A lone tryptophan sat among the mostly helical residues of the binding site on the target, a lysozyme inhibitor LprI N-terminal domain-containing protein from Polynucleobacter. An 83-residue minibinder lay against this site, chiefly through its third helix.

Target sequence: MKKQLLAAILTTMGMVGLTYSQNAMFQATPEPTVRQQISETQKQFANCINQTKKSDEAKVVNNELFEIVPKSDHKMNLFTTENKITDEEARALTAYLASTNQCRAISSHFPVPELAGIYQNFYSQVDVVYENLLSRKISIGEANKEKYELMQTAQSQWINYESTHKIN

Starting binder sequence: MEELLKKIKEAIEKVYEVLGGETKPEFAKLVDKISKGEEITDDDVFDSQQHVKFWLVFTNDEELIKELKELEKLLDELEELMQ

Here is the predicted structure of the unmutated complex.
């Protein structure tokens, strides 16, 4: 198709510009830098997670169980409620976690083990929070506070890594 | 360049508004450098890009996702201009 057209155009008349364009088009991409590998892994991870957020189960989790930060304008404050998870909410959380667990493998592919370790540590600790919530050992509010603290810790670890290491 | 940096600062401020006005340390350095007219480095852009993606992993909030994706677009544009 385009290759067939390119081959037909390789006559000597005015061909330098076409040759350069086609060479650039077929040139192998340079080997990705560590920065590019980190960026691509983060992008793939975030995209995988974002697809899981579209389900009905994810909407239940977002509306009834977890929010990213305390919001003053929510009808029920998910960070302060003493409510335990209901059976319907537990089924939604379980289904949601099953879908996001498929994405977690991507976070182990960072070319820097310390960055992969940040997510691995987060997931090992937040799974305890989910187990305690699902077994009704803790309230929805307690689960939100604990998860938020774990997220802040993971982010602080990332910031600290950036401030103490040169990433090329 | 100056107009793009202004848009980036405004986009970060919109993220803060959605988060209830709470500033976040991951963007504070970039906002400060833009405000002071200091040179923005490759590290500044890269770090900010990773923090946007970090938030996108953890948030289910549709308003926050919208603002984070706008910020991501602007940071990608800045990265492109700096090359």

All structures and binding effects here were predicted, and experiments might show otherwise. Each mutant of the binder was compared with the parent, meaning the best design up to that point.

Asp42→Glu was predicted to leave the binder about as potent as the parent. Both residues hydrogen-bonded to target Arg35 through the backbone, which may explain why an extra methylene mattered little. Asp42 stayed.

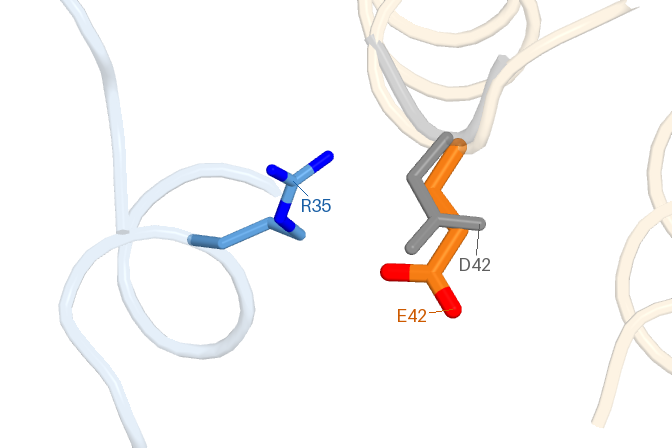
Asp42→Glu beside target Arg35, with the old side chain gray, the new one orange and target residues blue. The close-ups each come from a single predicted structure, whose polar contacts are dashed; some don't hold up in repeat predictions, and the text doesn't count them.

Modeling suggested that, upon Phe54→Tyr, the binder lost affinity. The phenylalanine, in helix 3, nestled against target Tyr119, Ala154 and Gln155. Tyrosine hydrogen-bonded to the backbone of target Met151 but kept only the Gln155 packing. Accommodating the hydroxyl probably cost the ring its fit, and Phe54 was retained.

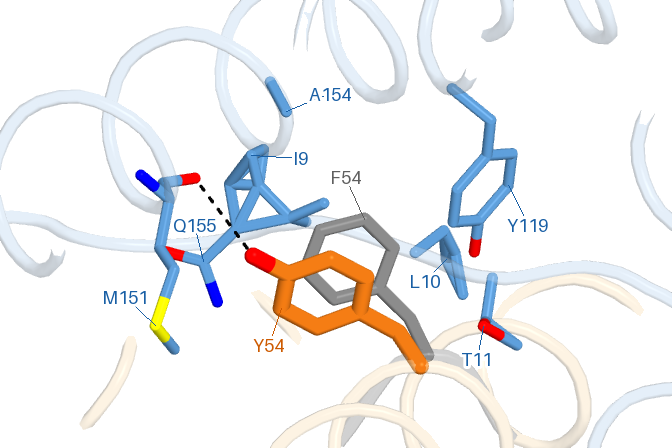
Phe54→Tyr with target Tyr119, Met151, Ala154 and Gln155.

Glu22→Tyr was a probable wash for predicted binding. The glutamate, in helix 2, only grazed target Tyr148, whereas tyrosine rested on target Val69 and Pro70. This added contact brought no evident benefit and was not kept.

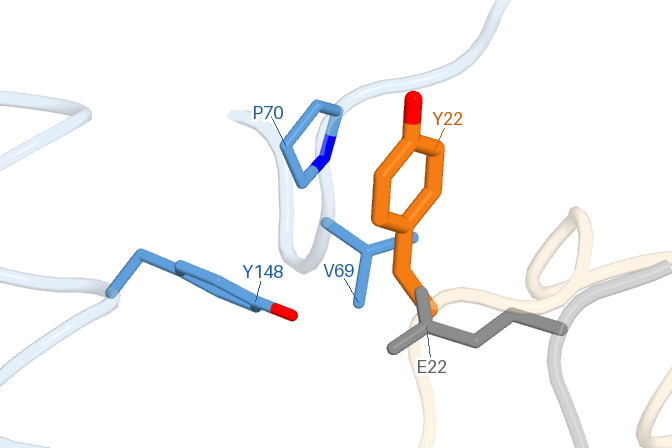
Glu22→Tyr near target Val69, Pro70 and Tyr148, with the old binder laid onto the new pose.

Phe46→Leu was predicted to make the binder far less potent and was rejected. From helix 3, the ring had lain against target Arg35, Ile38 and Ile167, while leucine scarcely reached Arg35. The pose shifted, and binder Glu26, Asp42 and Asp43 lost contacts with target Ile159, Arg35 and Lys166, respectively. The broad ring apparently anchored this end of the helix.

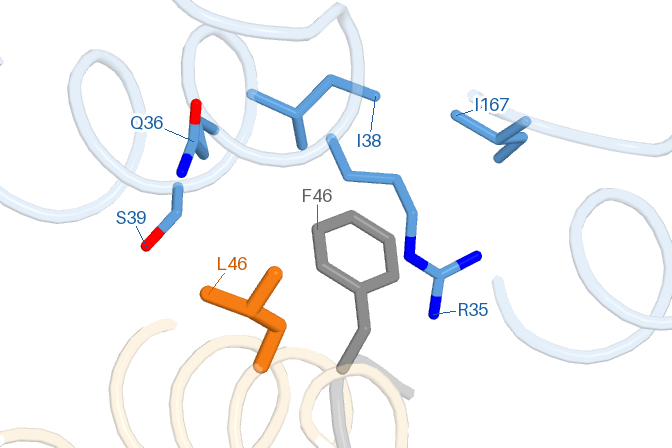
Phe46→Leu with target Arg35, Ile38 and Ile167.

Upon Glu26→Met, the binder gained affinity in the model. This helix 2 position gave up a hydrogen bond to target Gln155, still touched Gln155 and Ile159, and now reached the site's tryptophan, Trp158. A flexible, nonpolar side chain plausibly suited that greasy patch better than a carboxylate. Binder Glu22 also engaged target Val69 and Tyr148, although binder His51 left target Ile159. This mutant became the parent.

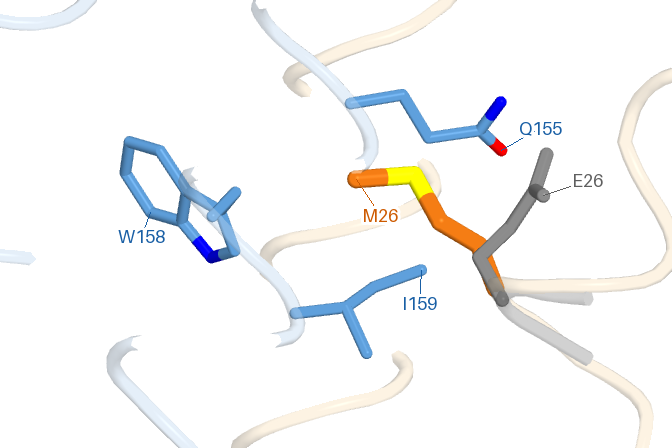
Glu26→Met with target Gln155, Trp158 and Ile159.

Val57→Ile probably made no difference to modeled binding. In helix 3, isoleucine preserved valine's contacts with target Phe45 and Ala46 and added Tyr119. There seemed to be room for another carbon but little reward, so valine remained.

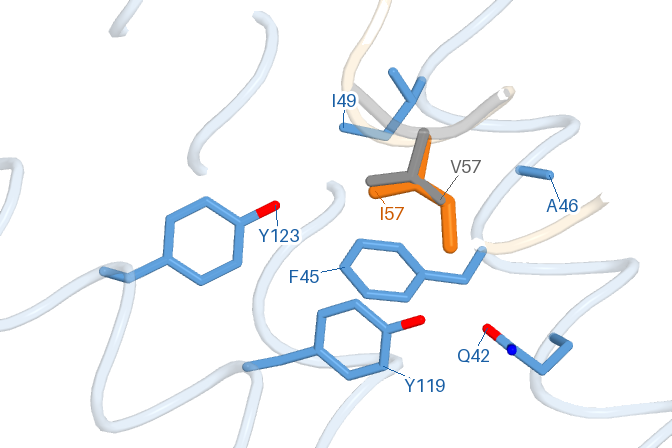
Val57→Ile with target Phe45, Ala46 and Tyr119.

Asp47→Gly rendered the binder far less potent in the prediction. The aspartate leaned on target Glu162 despite their like charges. Glycine nearly abolished that contact, and binder Met26 lost target Trp158 and Ile159. Lost packing, perhaps with glycine's tendency to loosen a helix, seemed to outweigh any relief of repulsion. Asp47 stayed in helix 3.

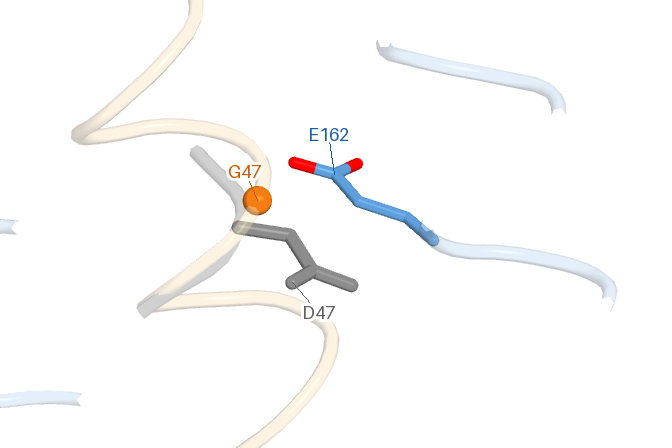
Asp47→Gly beside target Glu162.

Modeling indicated that Leu19→Ser raised affinity. Leucine, in helix 1, had rested against target Ile68 and Val69, which serine only brushed. Elsewhere, binder Glu22 traded target Val69 for Ile68, binder Trp55 met target Met151, and binder Glu63 formed a salt bridge with target Lys71. The smaller residue may have let other parts of the binder settle closer. This mutant became the parent.

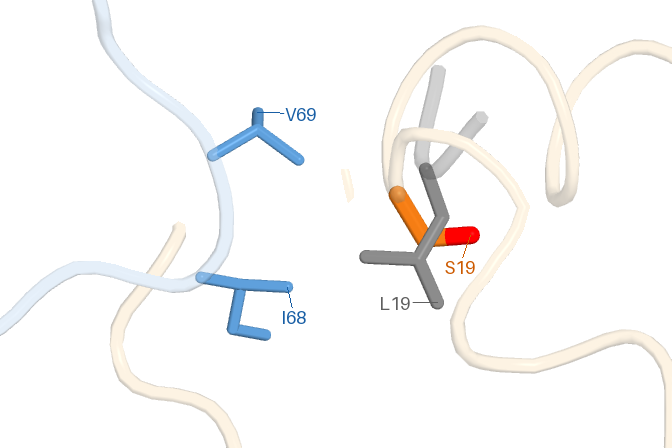
Leu19→Ser with target Ile68 and Val69.

Glu22→Ala/Phe58→Leu was a probable improvement in predicted binding. Alanine lost the hydrogen bond to target Tyr148 but still touched it and Ile68, and its backbone now bonded to target Gln152 as well as Gln155. Leucine, at the end of helix 3, met the same hydrophobic target residues as phenylalanine: Tyr119, Phe122 and Met151. Nearby, binder Asn60 exchanged a hydrogen bond to target Tyr96 for bonds to Asn62 and the Phe66 backbone. Neither mutation could be credited alone, and both passed into the new parent.

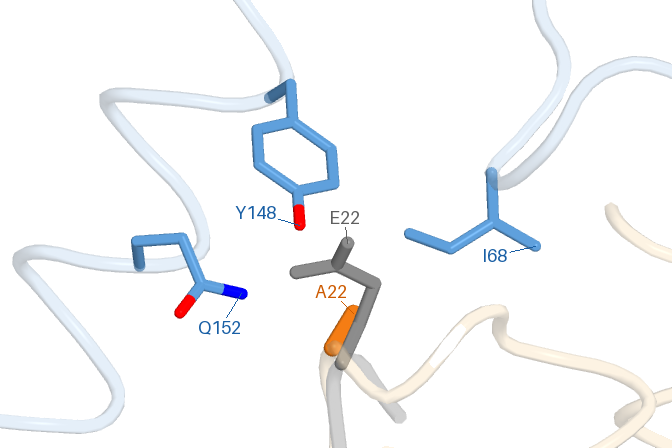
Glu22→Ala with target Ile68, Tyr148 and Gln152.

Glu63→Trp left predicted potency about level. In helix 4, a salt bridge to target Lys71 gave way to packing against the same lysine. One interaction may have offset the other, and the parent was unchanged.

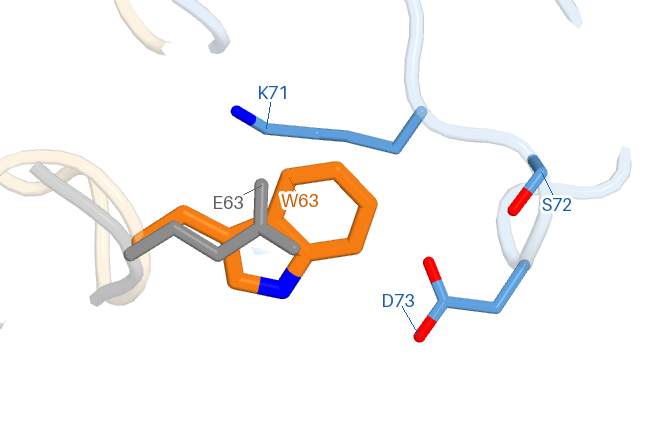
Glu63→Trp with target Lys71, Ser72 and Asp73.

Upon Asn60→Phe, the binder retained its modeled affinity. This loop residue surrendered hydrogen bonds to target Asn62 and the Phe66 backbone, and the ring instead lay against target Ala58, Val61, Asn62 and Tyr96. The trade appeared even, so Asn60 remained.

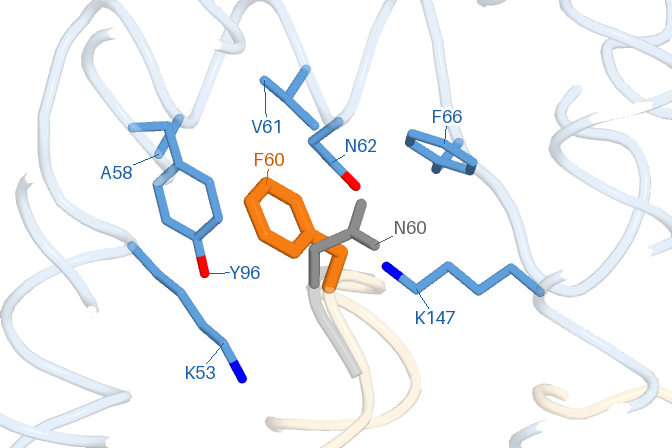
Asn60→Phe with target Ala58, Val61, Asn62, Phe66 and Tyr96.

Thr59→Tyr/Ile65→Tyr was computed to be a likely draw. In the loop, threonine's backbone bond to target Lys53 gave way to tyrosine's bonds to the target backbone at Phe66 and Glu67, plus packing against Glu67, Ile68 and Met151. In helix 4, position 65 kept target Lys53 and added Asn50. Binder Leu56 and Asn60 lost their earlier hydrogen bonds, perhaps cancelling the gains. Neither tyrosine was kept.

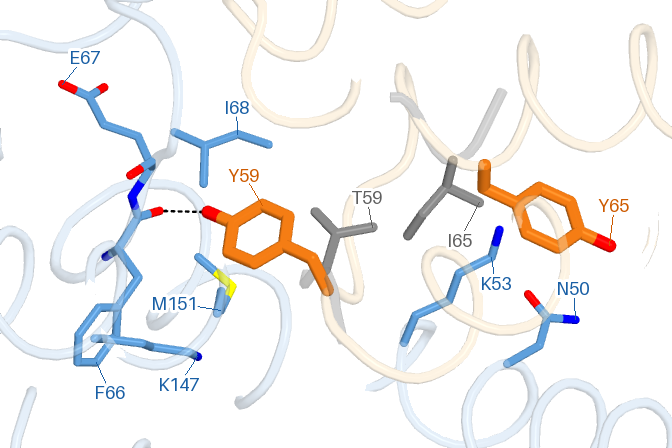
Thr59→Tyr/Ile65→Tyr with target Asn50, Lys53, Phe66, Glu67, Ile68 and Met151.

Asp43→Trp was expected to leave the binder about equally potent. The helix 3 aspartate had formed salt bridges with target Arg35 and Lys166, whereas tryptophan lay on Arg35 and Ile167. Binder Asp42 took up a salt bridge with target Arg35, possibly compensating. The parent stood.

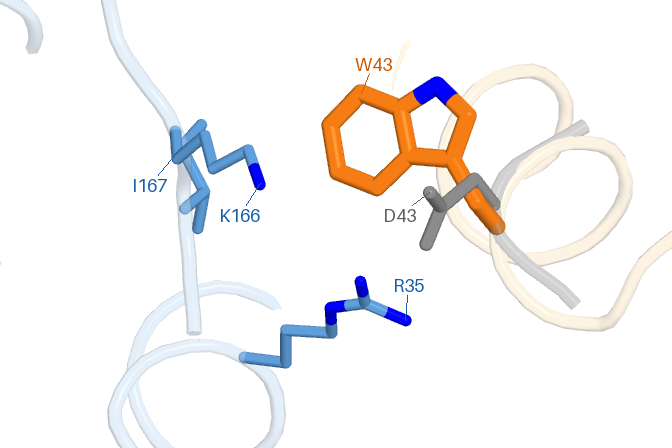
Asp43→Trp with target Arg35, Lys166 and Ile167.

Modeling suggested that affinity held steady upon Thr23→Ile. Either side chain, in helix 2, merely skimmed target Gln155, so added hydrophobicity presumably had little to act on. Thr23 stayed.

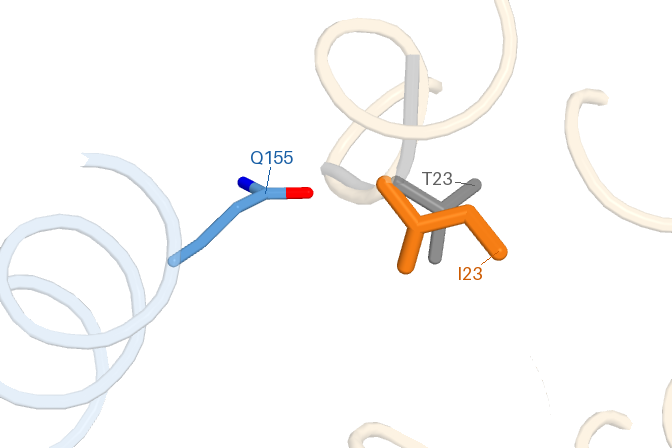
Thr23→Ile beside target Gln155.

Glu62→Tyr was a probable wash in the model. The helix 4 glutamate hardly met target Lys59 and Asn62, while tyrosine made packing contacts and hydrogen bonds with both and with target Lys53. Binder Asn60 lost its bond to target Asn62, but the contacts did not fully explain the lack of gain. The mutation was set aside.

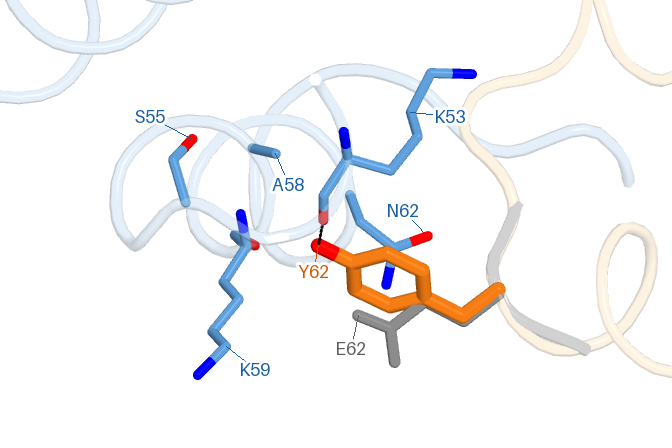
Glu62→Tyr with target Lys53, Lys59 and Asn62.

Thr59→Asp/Glu62→Thr gave a binder predicted to be about as potent as the parent. Aspartate preserved the loop's backbone bond to target Lys53, and threonine added a hydrogen bond to target Asn62. Such bonds compete with water and often yield little. Neither mutation was carried forward.

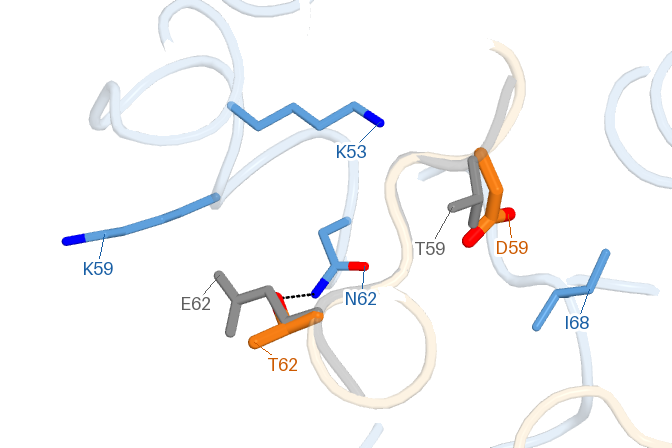
Thr59→Asp/Glu62→Thr with target Lys53, Lys59, Asn62 and Ile68.

Upon Leu56→Tyr/Asp61→Lys, predicted affinity fell sharply, and the mutant could not be placed reliably on the target. In the parent, the Leu56 backbone in helix 3 bonded to target Lys53, while Asp61 in the loop touched target Ile68 and paired with Lys71. Charge reversal may have repelled that lysine, or tyrosine may have crowded the interface, but the effects could not be separated. Both mutations were dropped.

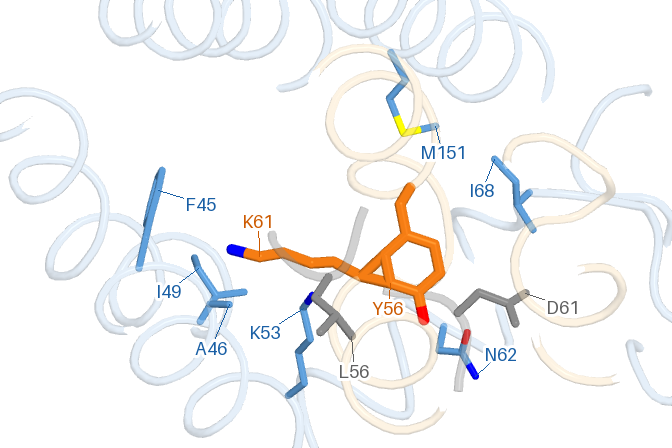
Leu56→Tyr/Asp61→Lys laid onto the parent's pose, with target Ile49, Lys53, Asn62 and Ile68.

The best design overall carried Leu19→Ser/Glu22→Ala/Glu26→Met/Phe58→Leu. It was predicted to bind far better than the start, with a confidently modeled interface.

Its sequence: MEELLKKIKEAIEKVYEVSGGATKPMFAKLVDKISKGEEITDDDVFDSQQHVKFWLVLTNDEELIKELKELEKLLDELEELMQ

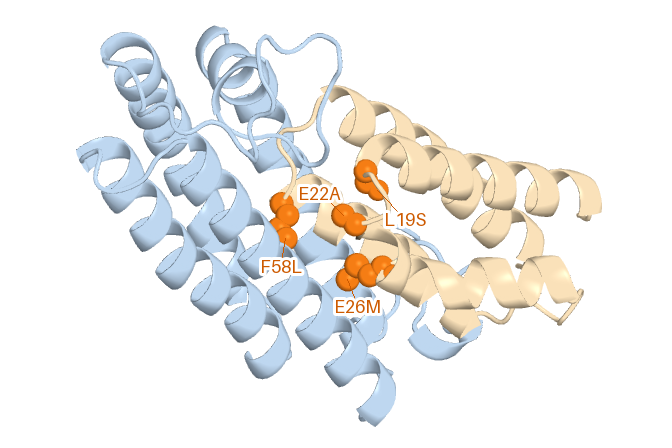
The final complex, with the target pale blue, the binder pale orange and side chains that differ from the start as orange spheres.

The predictions favored a binder that presented hydrophobic side chains along helix 3. Phe46 lay against target Arg35, Ile38 and Ile167, and Phe54 against target Tyr119, Ala154, Gln155 and Trp158. Valine or isoleucine served at 57, and Leu58 met target Tyr119, Phe122 and Met151. Outside that helix, the models preferred nonpolar methionine at 26, beside the target's tryptophan, and small serine at 19. Alanine at 22 was favored together with Leu58.

Around this core, binder Asp43 paired with target Arg35 and Lys166, and binder Asp61 and Glu63 with target Lys71, although 43 and 63 each tolerated tryptophan. The substitutions tried at binder positions 23, 42, 59, 60, 62 and 65 offered no clear predicted gain, even when they added contacts. The predictions argued against shrinking Phe46 to leucine, adding a hydroxyl to Phe54, placing glycine at 47, and combining tyrosine at 56 with lysine at 61.